Researcher: The target is a DUF1659 domain-containing protein from Ligilactobacillus, possibly just one domain: MNHEMWEKTSIVVQSTKEDGTERKRNFNNIAQETTDEQLVNFGNLVAQLTGEDTDQLLVKVTTAMN

The starting binder is an antibody Fv, numbered sequentially along each chain: VH: QVQLVQSGAEVKKPGASVKVSCKASGYTFTSYAINWVRQATGQGLEWMGWIVPRNGNTGYAQKFQGRVTMTRNTSISTAYMELSSLRSEDTAVYYCARDDPFLDSFPPAYWGQGTTVTVSS VL: QSVLTQPPSVSAAPGQKVTISCSGSSSKVFGPGVSWYQQLPGTAPKLLIYDDDDRPSGIPDRFSGSKSGTSATLGITGLQTGDEADYYCGTFEFLEDFSIVFGGGTKLTVL

Modelled complex:
């Protein structure tokens, strides 16, 4: 029996500014059931809206040990 | 100062089309998405779609797919929304609104003054 | 398509505090964050709150936002007659495609 309980998922979208420095955008409240395909589509959407290509997408999952 | 100035009020008959313009100033036009939102009298806000001026890419709300076209002319910093096959239910105030992509929620942060479109026979 | 539910109206006297709720139907409601808009009679909406609880420059701190679970709240303290307006919550969602969703709006009457 698994005692781990999902608490939250957040992501960081990393891009590069016009001056060559790094930009990070945090998105909290990501649903537990969000798929890898949906996350890739979100990164592409952020790139469309900002004009900054997505360099990396990081997924952070917090799980409680009960 | 960020400013969005929209074209004037329109009176149209059912079956016609309307094209609303939104001229931007006070910022780099190609760096920010433009949303189109409408509001019928006494009703709430209804998102219609967005356009990315840098490349002309659009996303439309399902309700308007097939009737709405959003375009822009980057040389004059102007976005356009055209709604075809008008019905009386399309009578509303139409707003353009610029997002802020530096805020994580991408809110429509700056709004035009609105354009009243009246559809009557 | 997500639905954001707001009470249709709220009222309070000048100087009092009021809260306006914004509830989603699922755990995915608020995407990257909640925004709040004030629409004074006959005017375009104005951004009051973004990213759940941040204020744009020029918005007084008697306007506040919070979010817990599937519910977001706009708080207004020290009510003034000039606060009488329609208030909307909003968010974007990315479940299938990007879209923006607004709540149905809340009319605030200052009595």
């Amino acid at each position: 029996m698994n005692h781990e309980m999902w608490e939250k998922t957040s992501i960081v979208v990393q891009s590069t500014k016009e001056d060559g420095t790094e930009r990070k955008r945090n998105f909290n409240n990501i649903a537990q059931e969000t798929t890898d395909e949906q996350l890739v589509n979100f990164g592409n959407l952020v790139a469309q809206l900002t004009g900054e290509d997505t360099d990396q997408l990081l997924v952070k999952v917090t799980t409680a040990m009960n | 100062q960020v400013q969005l100035v929209q074209s004037g009020a329109e009176v149209k008959k059912p079956g016609a089309s309307v094209k609303v313009s939104c001229k931007a100033s006070g910022y780099t036009f190609t760096s920010y998405a433009i949303n189109w939102v409408r509001q019928a009298t006494g009703q709430g806000l209804e998102w219609m779609g967005w356009i990315v001026p840098r490349n002309g890419n659009t996303g439309y709300a399902q309700k308007f797919q097939g009737r709405v076209t959003m375009t822009r002319n980057t040389s004059i910093s102007t976005a356009y929304m055209e709604l075809s096959s008008l019905r009386s239910e399309d009578t509303a105030v139409y707003y353009c609104a610029r997002d802020d992509p530096f805020l994580d929620s991408f809110p429509p942060a700056y709004w035009g003054q609105g354009t009243t479109v009246t559809v009557s026979s | 398509q997500s639905v954001l539910t707001q009470p249709p109206s709220v009222s309070a006297a000048p100087g009092q505090k009021v809260t306006i709720s914004c509830s989603g139907s699922s755990s995915k409601v608020f995407g990257p964050g909640v925004s709040w808009y004030q629409q004074l009679p006959g005017t375009a909406p104005k951004l009051l709150i973004y990213d759940d609880d941040d204020r744009p420059s020029g918005i007084p701190d008697r306007f506040s936002g919070s979010k817990s679970g599937t519910s977001a709240t706009l708080g207004i303290t020290g009510l003034q007659t000039g606060d009488e307006a329609d208030y909307y919550c909003g968010t974007f969602e990315f479940l299938e495609d990007f879209s923006i969703v607004f709540g149905g709006g809340t009319k605030l009457t200052v009595l």

How does it sit?

Modeller: The structures and binding effects here are model predictions, so experiments might show something different. Heavy W50, V52 and R54 rest on target L45, Q48 and G51, respectively. Heavy F106 covers target F27, V46, L49 and T50, while heavy P101 makes a backbone hydrogen bond to target R25. Light F92, F94 and F98 lie against target helix residues F42 and L45.

Researcher: Is heavy V52L with light L95F and D97G expected to enhance or reduce affinity?

Modeller: It is expected to do neither. The longer heavy L52 adds target L49 to its Q48 contact. Light 95 goes from grazing target Q38 to resting on A31, and light 97 stays unengaged. The starting design stays.

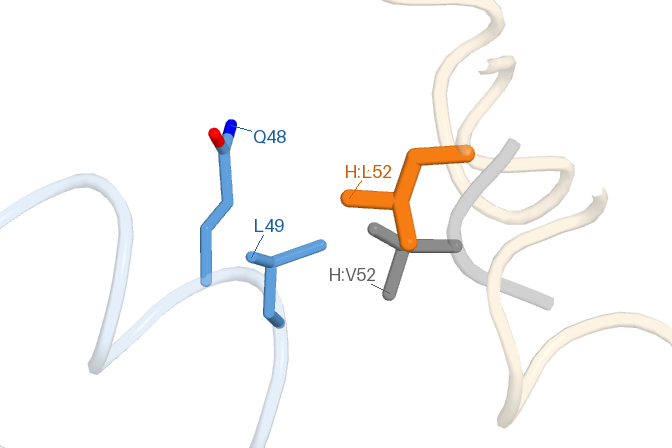
Heavy V52L is shown with the old side chain gray, the new one orange, and target Q48 and L49 blue. Here and below, any dashes link polar atoms that lie close in one sampled model; only those that persist from model to model count as bonds in the text.

Researcher: How would you rate heavy A33L?

Modeller: Neutral for predicted binding, most likely. Leucine settles against target L49, which alanine only brushes, but heavy W50 loses target L45, perhaps offsetting the gain. It is not kept.

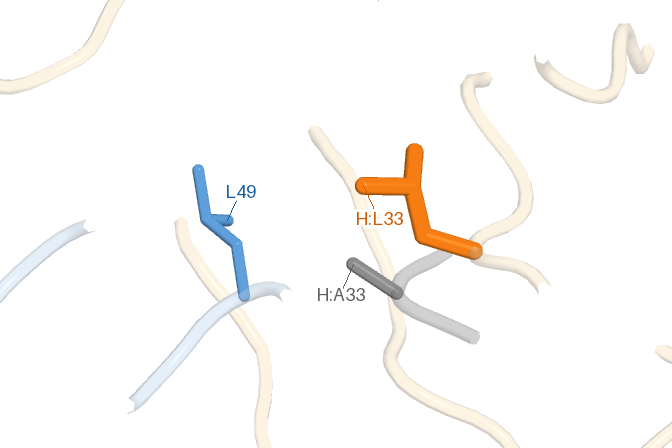
Heavy A33L is shown with target L49.

Researcher: Is binding enhanced by heavy R54Q and D104V with light D52S?

Modeller: No, it is predicted to be diminished, so they are dropped. Beforehand, heavy R54 meets target G51, heavy D104 skims target R25 through F27, and light D52 skims target N29. Removing these charges may matter, but the variant's placement is uncertain.

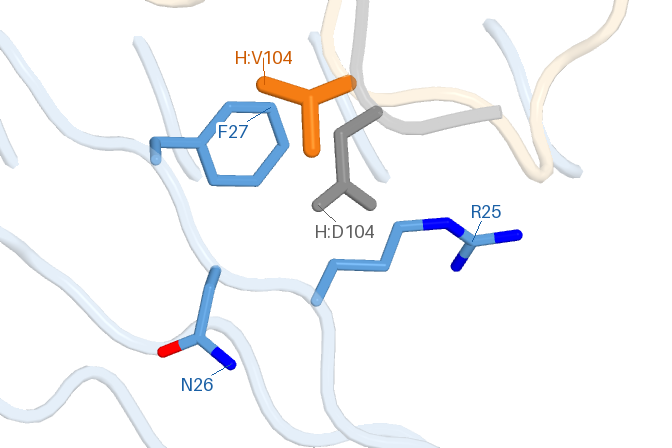
Heavy D104V is laid onto the earlier pose beside target R25, N26 and F27.

Researcher: Pick the word for binding with heavy D104E: stronger or weaker?

Modeller: Neither; it is modelled as about equal. The longer acid sits more fully against target N26 and F27, and light L95 settles on target Q38, without evident benefit. Aspartate stays.

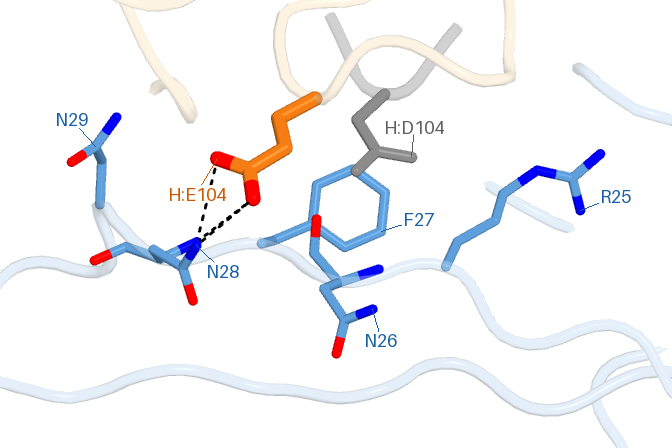
Heavy D104E is shown with target R25 through N29.

Researcher: Were the binder to carry heavy N57V, how would it fare?

Modeller: Likely on par with the best design so far, by prediction. Asparagine only grazes target Q48, so there may be little to lose, though valine cannot be placed reliably. It is not adopted.

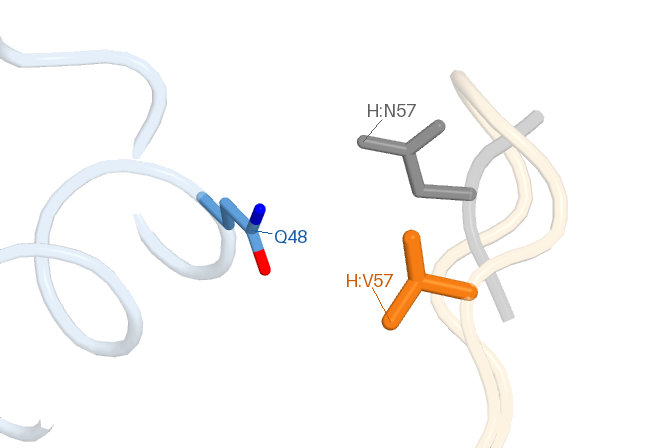
Heavy N57V is shown with target Q48.

Researcher: Are heavy A33L, V52L and L103S together expected to enhance or reduce affinity?

Modeller: They are expected to enhance it, and all carry forward. Heavy L33 engages target L49, heavy 52 moves from target Q48 to L49 and T50, and heavy 103 stays unengaged. Heavy W50 trades target L45 for Q48, heavy R54 gains a salt bridge to target E18, and target R25 meets heavy D104 while losing its bond to heavy P101. The leucines may cover this nonpolar patch better together, but no single mutation can take the credit.

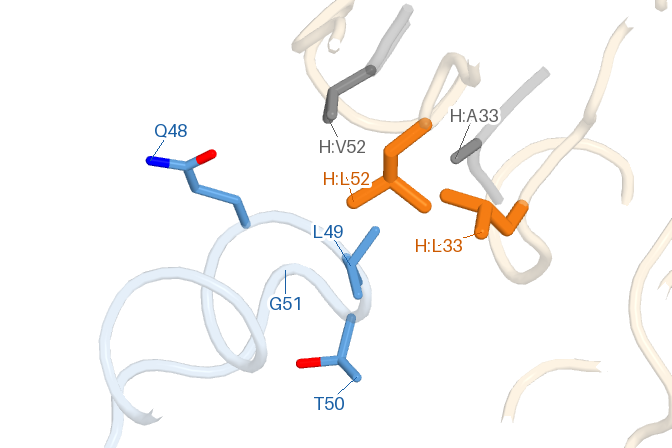
Heavy V52L and A33L are shown with target Q48 through G51.

Researcher: Rate light K28S as a modification.

Modeller: Most likely neutral, the predictions say. Lysine touches target A31 and forms a salt bridge with E33, while serine holds neither, suggesting that this bridge contributes little. Lysine stays.

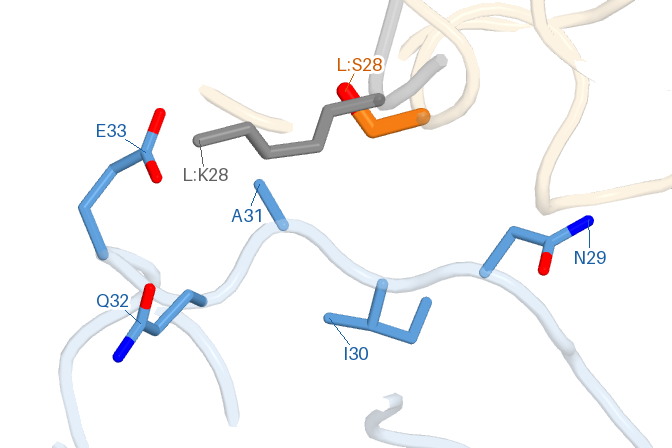
Light K28S is shown with target N29 through E33.

Researcher: Do heavy L33A, I34L and N57G enhance binding?

Modeller: No, computed binding is diminished, and they are set aside. Shortening heavy L33 plausibly uncovers target L49, whereas heavy I34 and N57 have little or no contact to lose. With several mutations and an uncertain pose, that remains an inference.

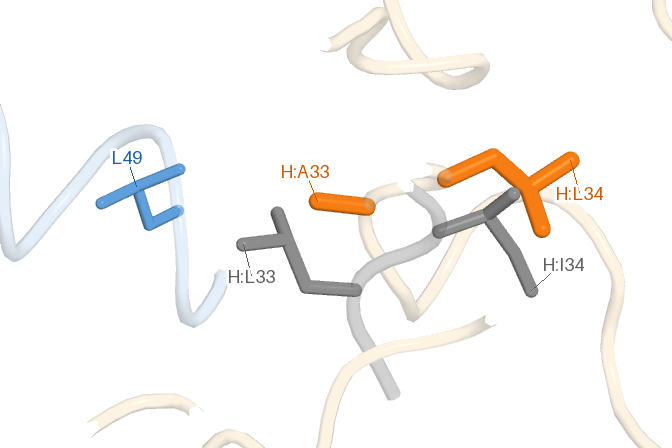
Heavy L33A and I34L are shown with target L49.

Researcher: Stronger or weaker with heavy R54N plus light F92H and F98T?

Modeller: Far weaker in the predictions, with no dependable pose, so none is kept. The arginine that pairs with target E18 is gone, as are the phenylalanines covering target F27 and F42 (light 92) and L45 and L49 (light 98). Smaller, more polar replacements probably suit that greasy surface poorly.

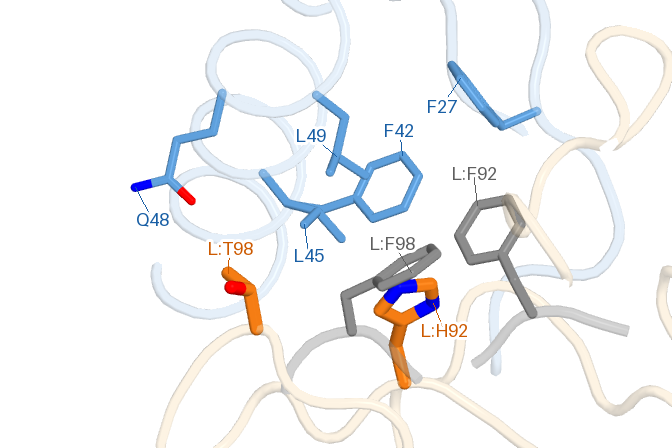
Light F98T and F92H are shown with target F27, F42, L45, Q48 and L49.

Researcher: How would a binder carrying heavy F106R fare?

Modeller: Likely better than the best design so far, as modelled, and it carries forward. Phenylalanine lies on target F27, L49 and T50, whereas arginine has no lasting contact, so its own contacts don't explain the gain. The pose shifts: heavy F102 reaches target F27 and V46, and heavy N57 hydrogen-bonds to the target Q48 backbone. Heavy R54 loses target E18, and heavy D104 loses target R25 and N26. Removing one ring may let another fit better.

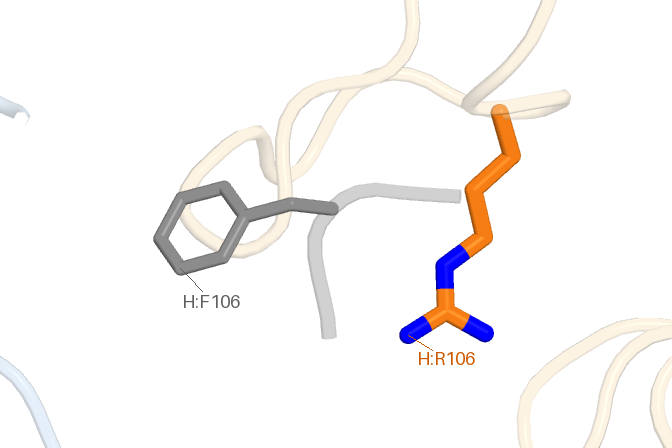
Heavy F106R is shown with the old binder laid onto the new pose and no target residue near enough to draw.

Researcher: Should we expect heavy W50Q and L52N with light D97F to enhance or reduce affinity?

Modeller: Expect a large reduction, so they are discarded. Heavy W50 normally covers target Q48 and L49, heavy L52 meets target T50, and light D97 just brushes target L45. The new pose is unresolved, but polar amides may be poor substitutes for that hydrophobic cover.

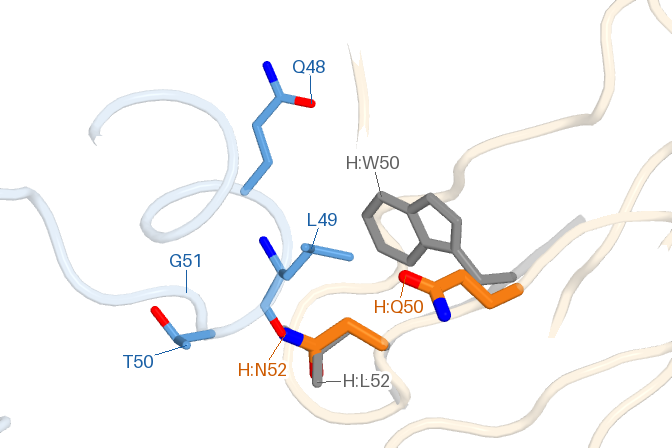
Heavy L52N and W50Q are laid onto the earlier pose beside target Q48 through G51.

Researcher: How does heavy F102Y rate?

Modeller: Most likely very harmful to predicted binding. Phenylalanine nestles among target F27, V46, L49 and T50. Tyrosine adds only a hydroxyl, which may lack room or a hydrogen-bond partner there, though no reliable pose confirms this. Phenylalanine stays.

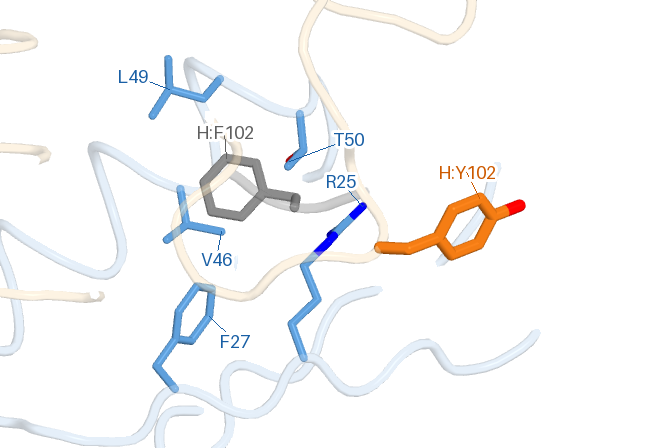
Heavy F102Y is laid onto the earlier pose among target R25, F27, V46, L49 and T50.

Researcher: Is binding enhanced by heavy W50I, L52Y and F102D?

Modeller: No, it is predicted to be greatly diminished, and none is retained. Aspartate would bring charge into the nonpolar site around target F27 and V46, probably at a high cost. However, the side chains covering target Q48 through T50 change too, and the placement is unclear.

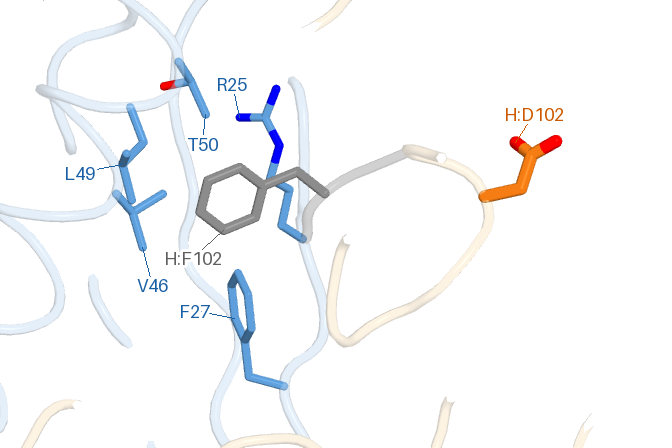
Heavy F102D is laid onto the earlier pose among target R25, F27, V46, L49 and T50.

Researcher: Which word fits heavy D99E with light G31S and L95F: stronger or weaker?

Modeller: Stronger, as computed, and all are kept. Heavy 99 remains unengaged, light 31 loses its faint touch on target N28 and N29, and light 95 keeps its backbone hydrogen bond to target N41. Those contacts explain little. The benefit may be indirect, since heavy R54 regains its salt bridge to target E18 and heavy D104 pairs with target R23 and R25.

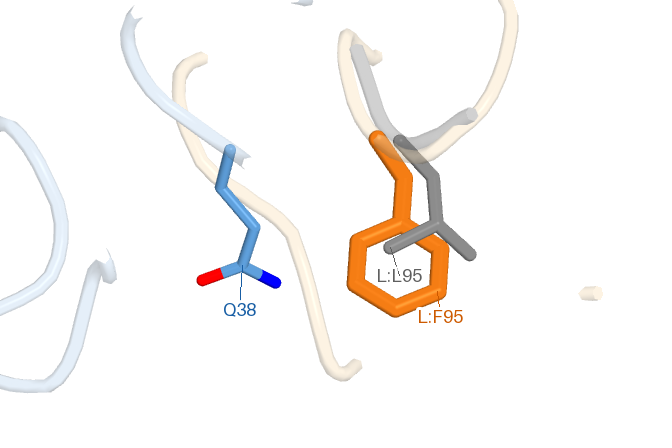
Light L95F is shown with target Q38.

Researcher: Were it to carry heavy D104L with light F30M and F95I, how would it fare?

Modeller: Likely far worse than the best design so far, by prediction, so they are dropped. Leucine cannot form salt bridges with target R23 and R25, and methionine replaces a ring lying on target F27, N28, I30 and F42. Either could hurt. Without a trustworthy pose, the fate of light 95's bond to target N41 is unknown.

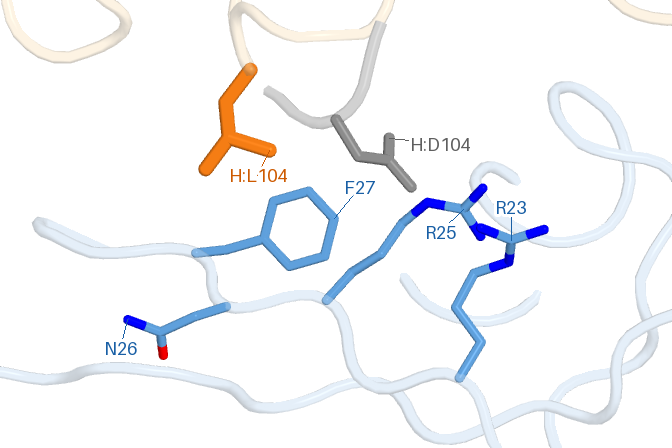
Heavy D104L is laid onto the earlier pose beside target R23, R25, N26 and F27.

Researcher: Are heavy L52V and E99D with light F95L expected to enhance or reduce affinity?

Modeller: They are expected to reduce it sharply, and are not adopted. Each restores a starting residue, yet no clear pose emerges. Valine may fall short of target T50. Heavy E99 has no steady contact and light F95 holds target N41 by a backbone bond, so their side chains might instead support loop shape. This round cannot separate the effects.

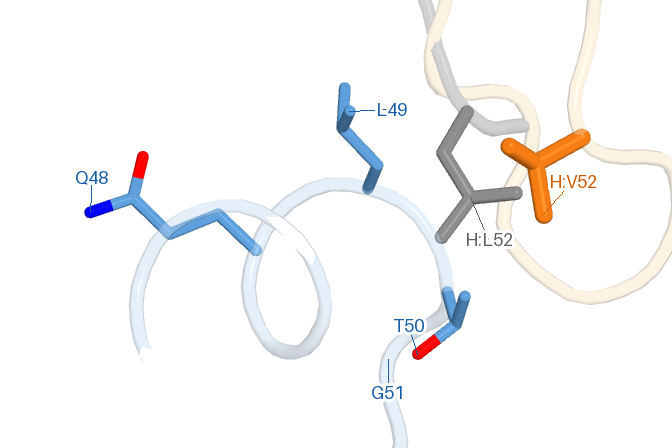
Heavy L52V is shown with target Q48 through G51.

Researcher: Rate heavy L52E.

Modeller: Very harmful to modelled binding, most likely, so leucine stays against target T50. Glutamate's placement is uncertain, but burying a charge where leucine sits would probably be costly.

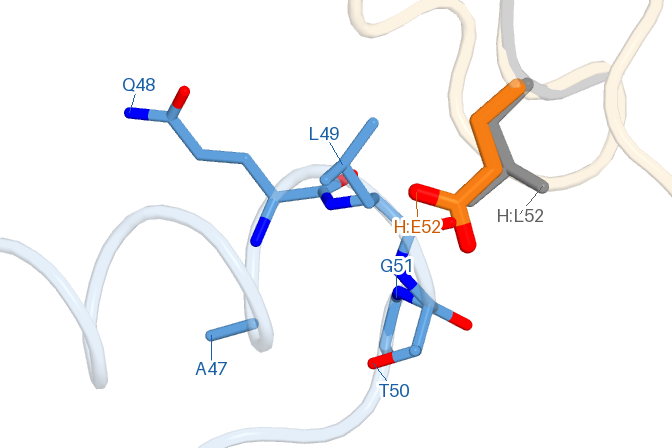
Heavy L52E is laid onto the earlier pose beside target A47 through G51.

Researcher: Which design is best overall?

Modeller: The one carrying heavy A33L, V52L, D99E, L103S and F106R with light G31S and L95F. It is predicted to bind far better than the start, with a confidently modelled interface: VH: QVQLVQSGAEVKKPGASVKVSCKASGYTFTSYLINWVRQATGQGLEWMGWILPRNGNTGYAQKFQGRVTMTRNTSISTAYMELSSLRSEDTAVYYCAREDPFSDSRPPAYWGQGTTVTVSS VL: QSVLTQPPSVSAAPGQKVTISCSGSSSKVFSPGVSWYQQLPGTAPKLLIYDDDDRPSGIPDRFSGSKSGTSATLGITGLQTGDEADYYCGTFEFFEDFSIVFGGGTKLTVL

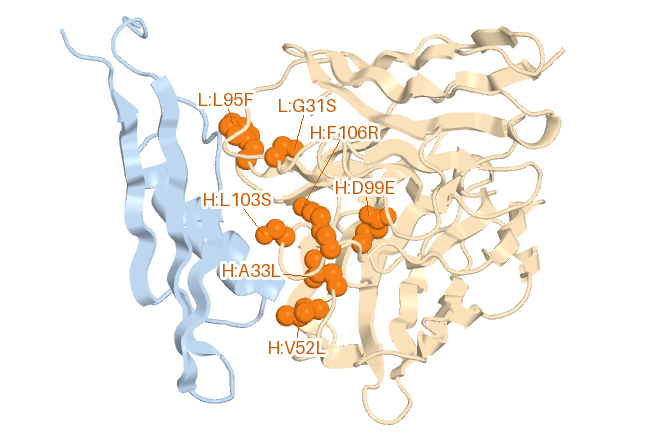
The final complex is shown with the target pale blue, the binder pale orange, and side chains differing from the start as orange spheres.

Researcher: What does this target want from a binder?

Modeller: The predictions favor a hydrophobic center. Phenylalanine at heavy 102 fits among target F27, V46, L49 and T50, while heavy L33, W50 and L52 cover target Q48 through T50. Light F30, F94 and F98 spread aromatic rings over target F27, I30, F42, L45 and L49.

Around it, they favor complementary charges: heavy R54 opposite target E18, and heavy D104 opposite target R23 and R25. Heavy N57 bonds to the target Q48 backbone, and backbone hydrogen bonds link light V29 to target A31 and light F95 and E96 to target N41.

They disfavor tyrosine at heavy 102 and glutamate at heavy 52. Combined mutations also suggest avoiding polar replacements for the central aromatics, or removal of those paired charges. Finally, more contact is not always favored: at heavy 106, an unengaged arginine is predicted to do better than a well-packed phenylalanine.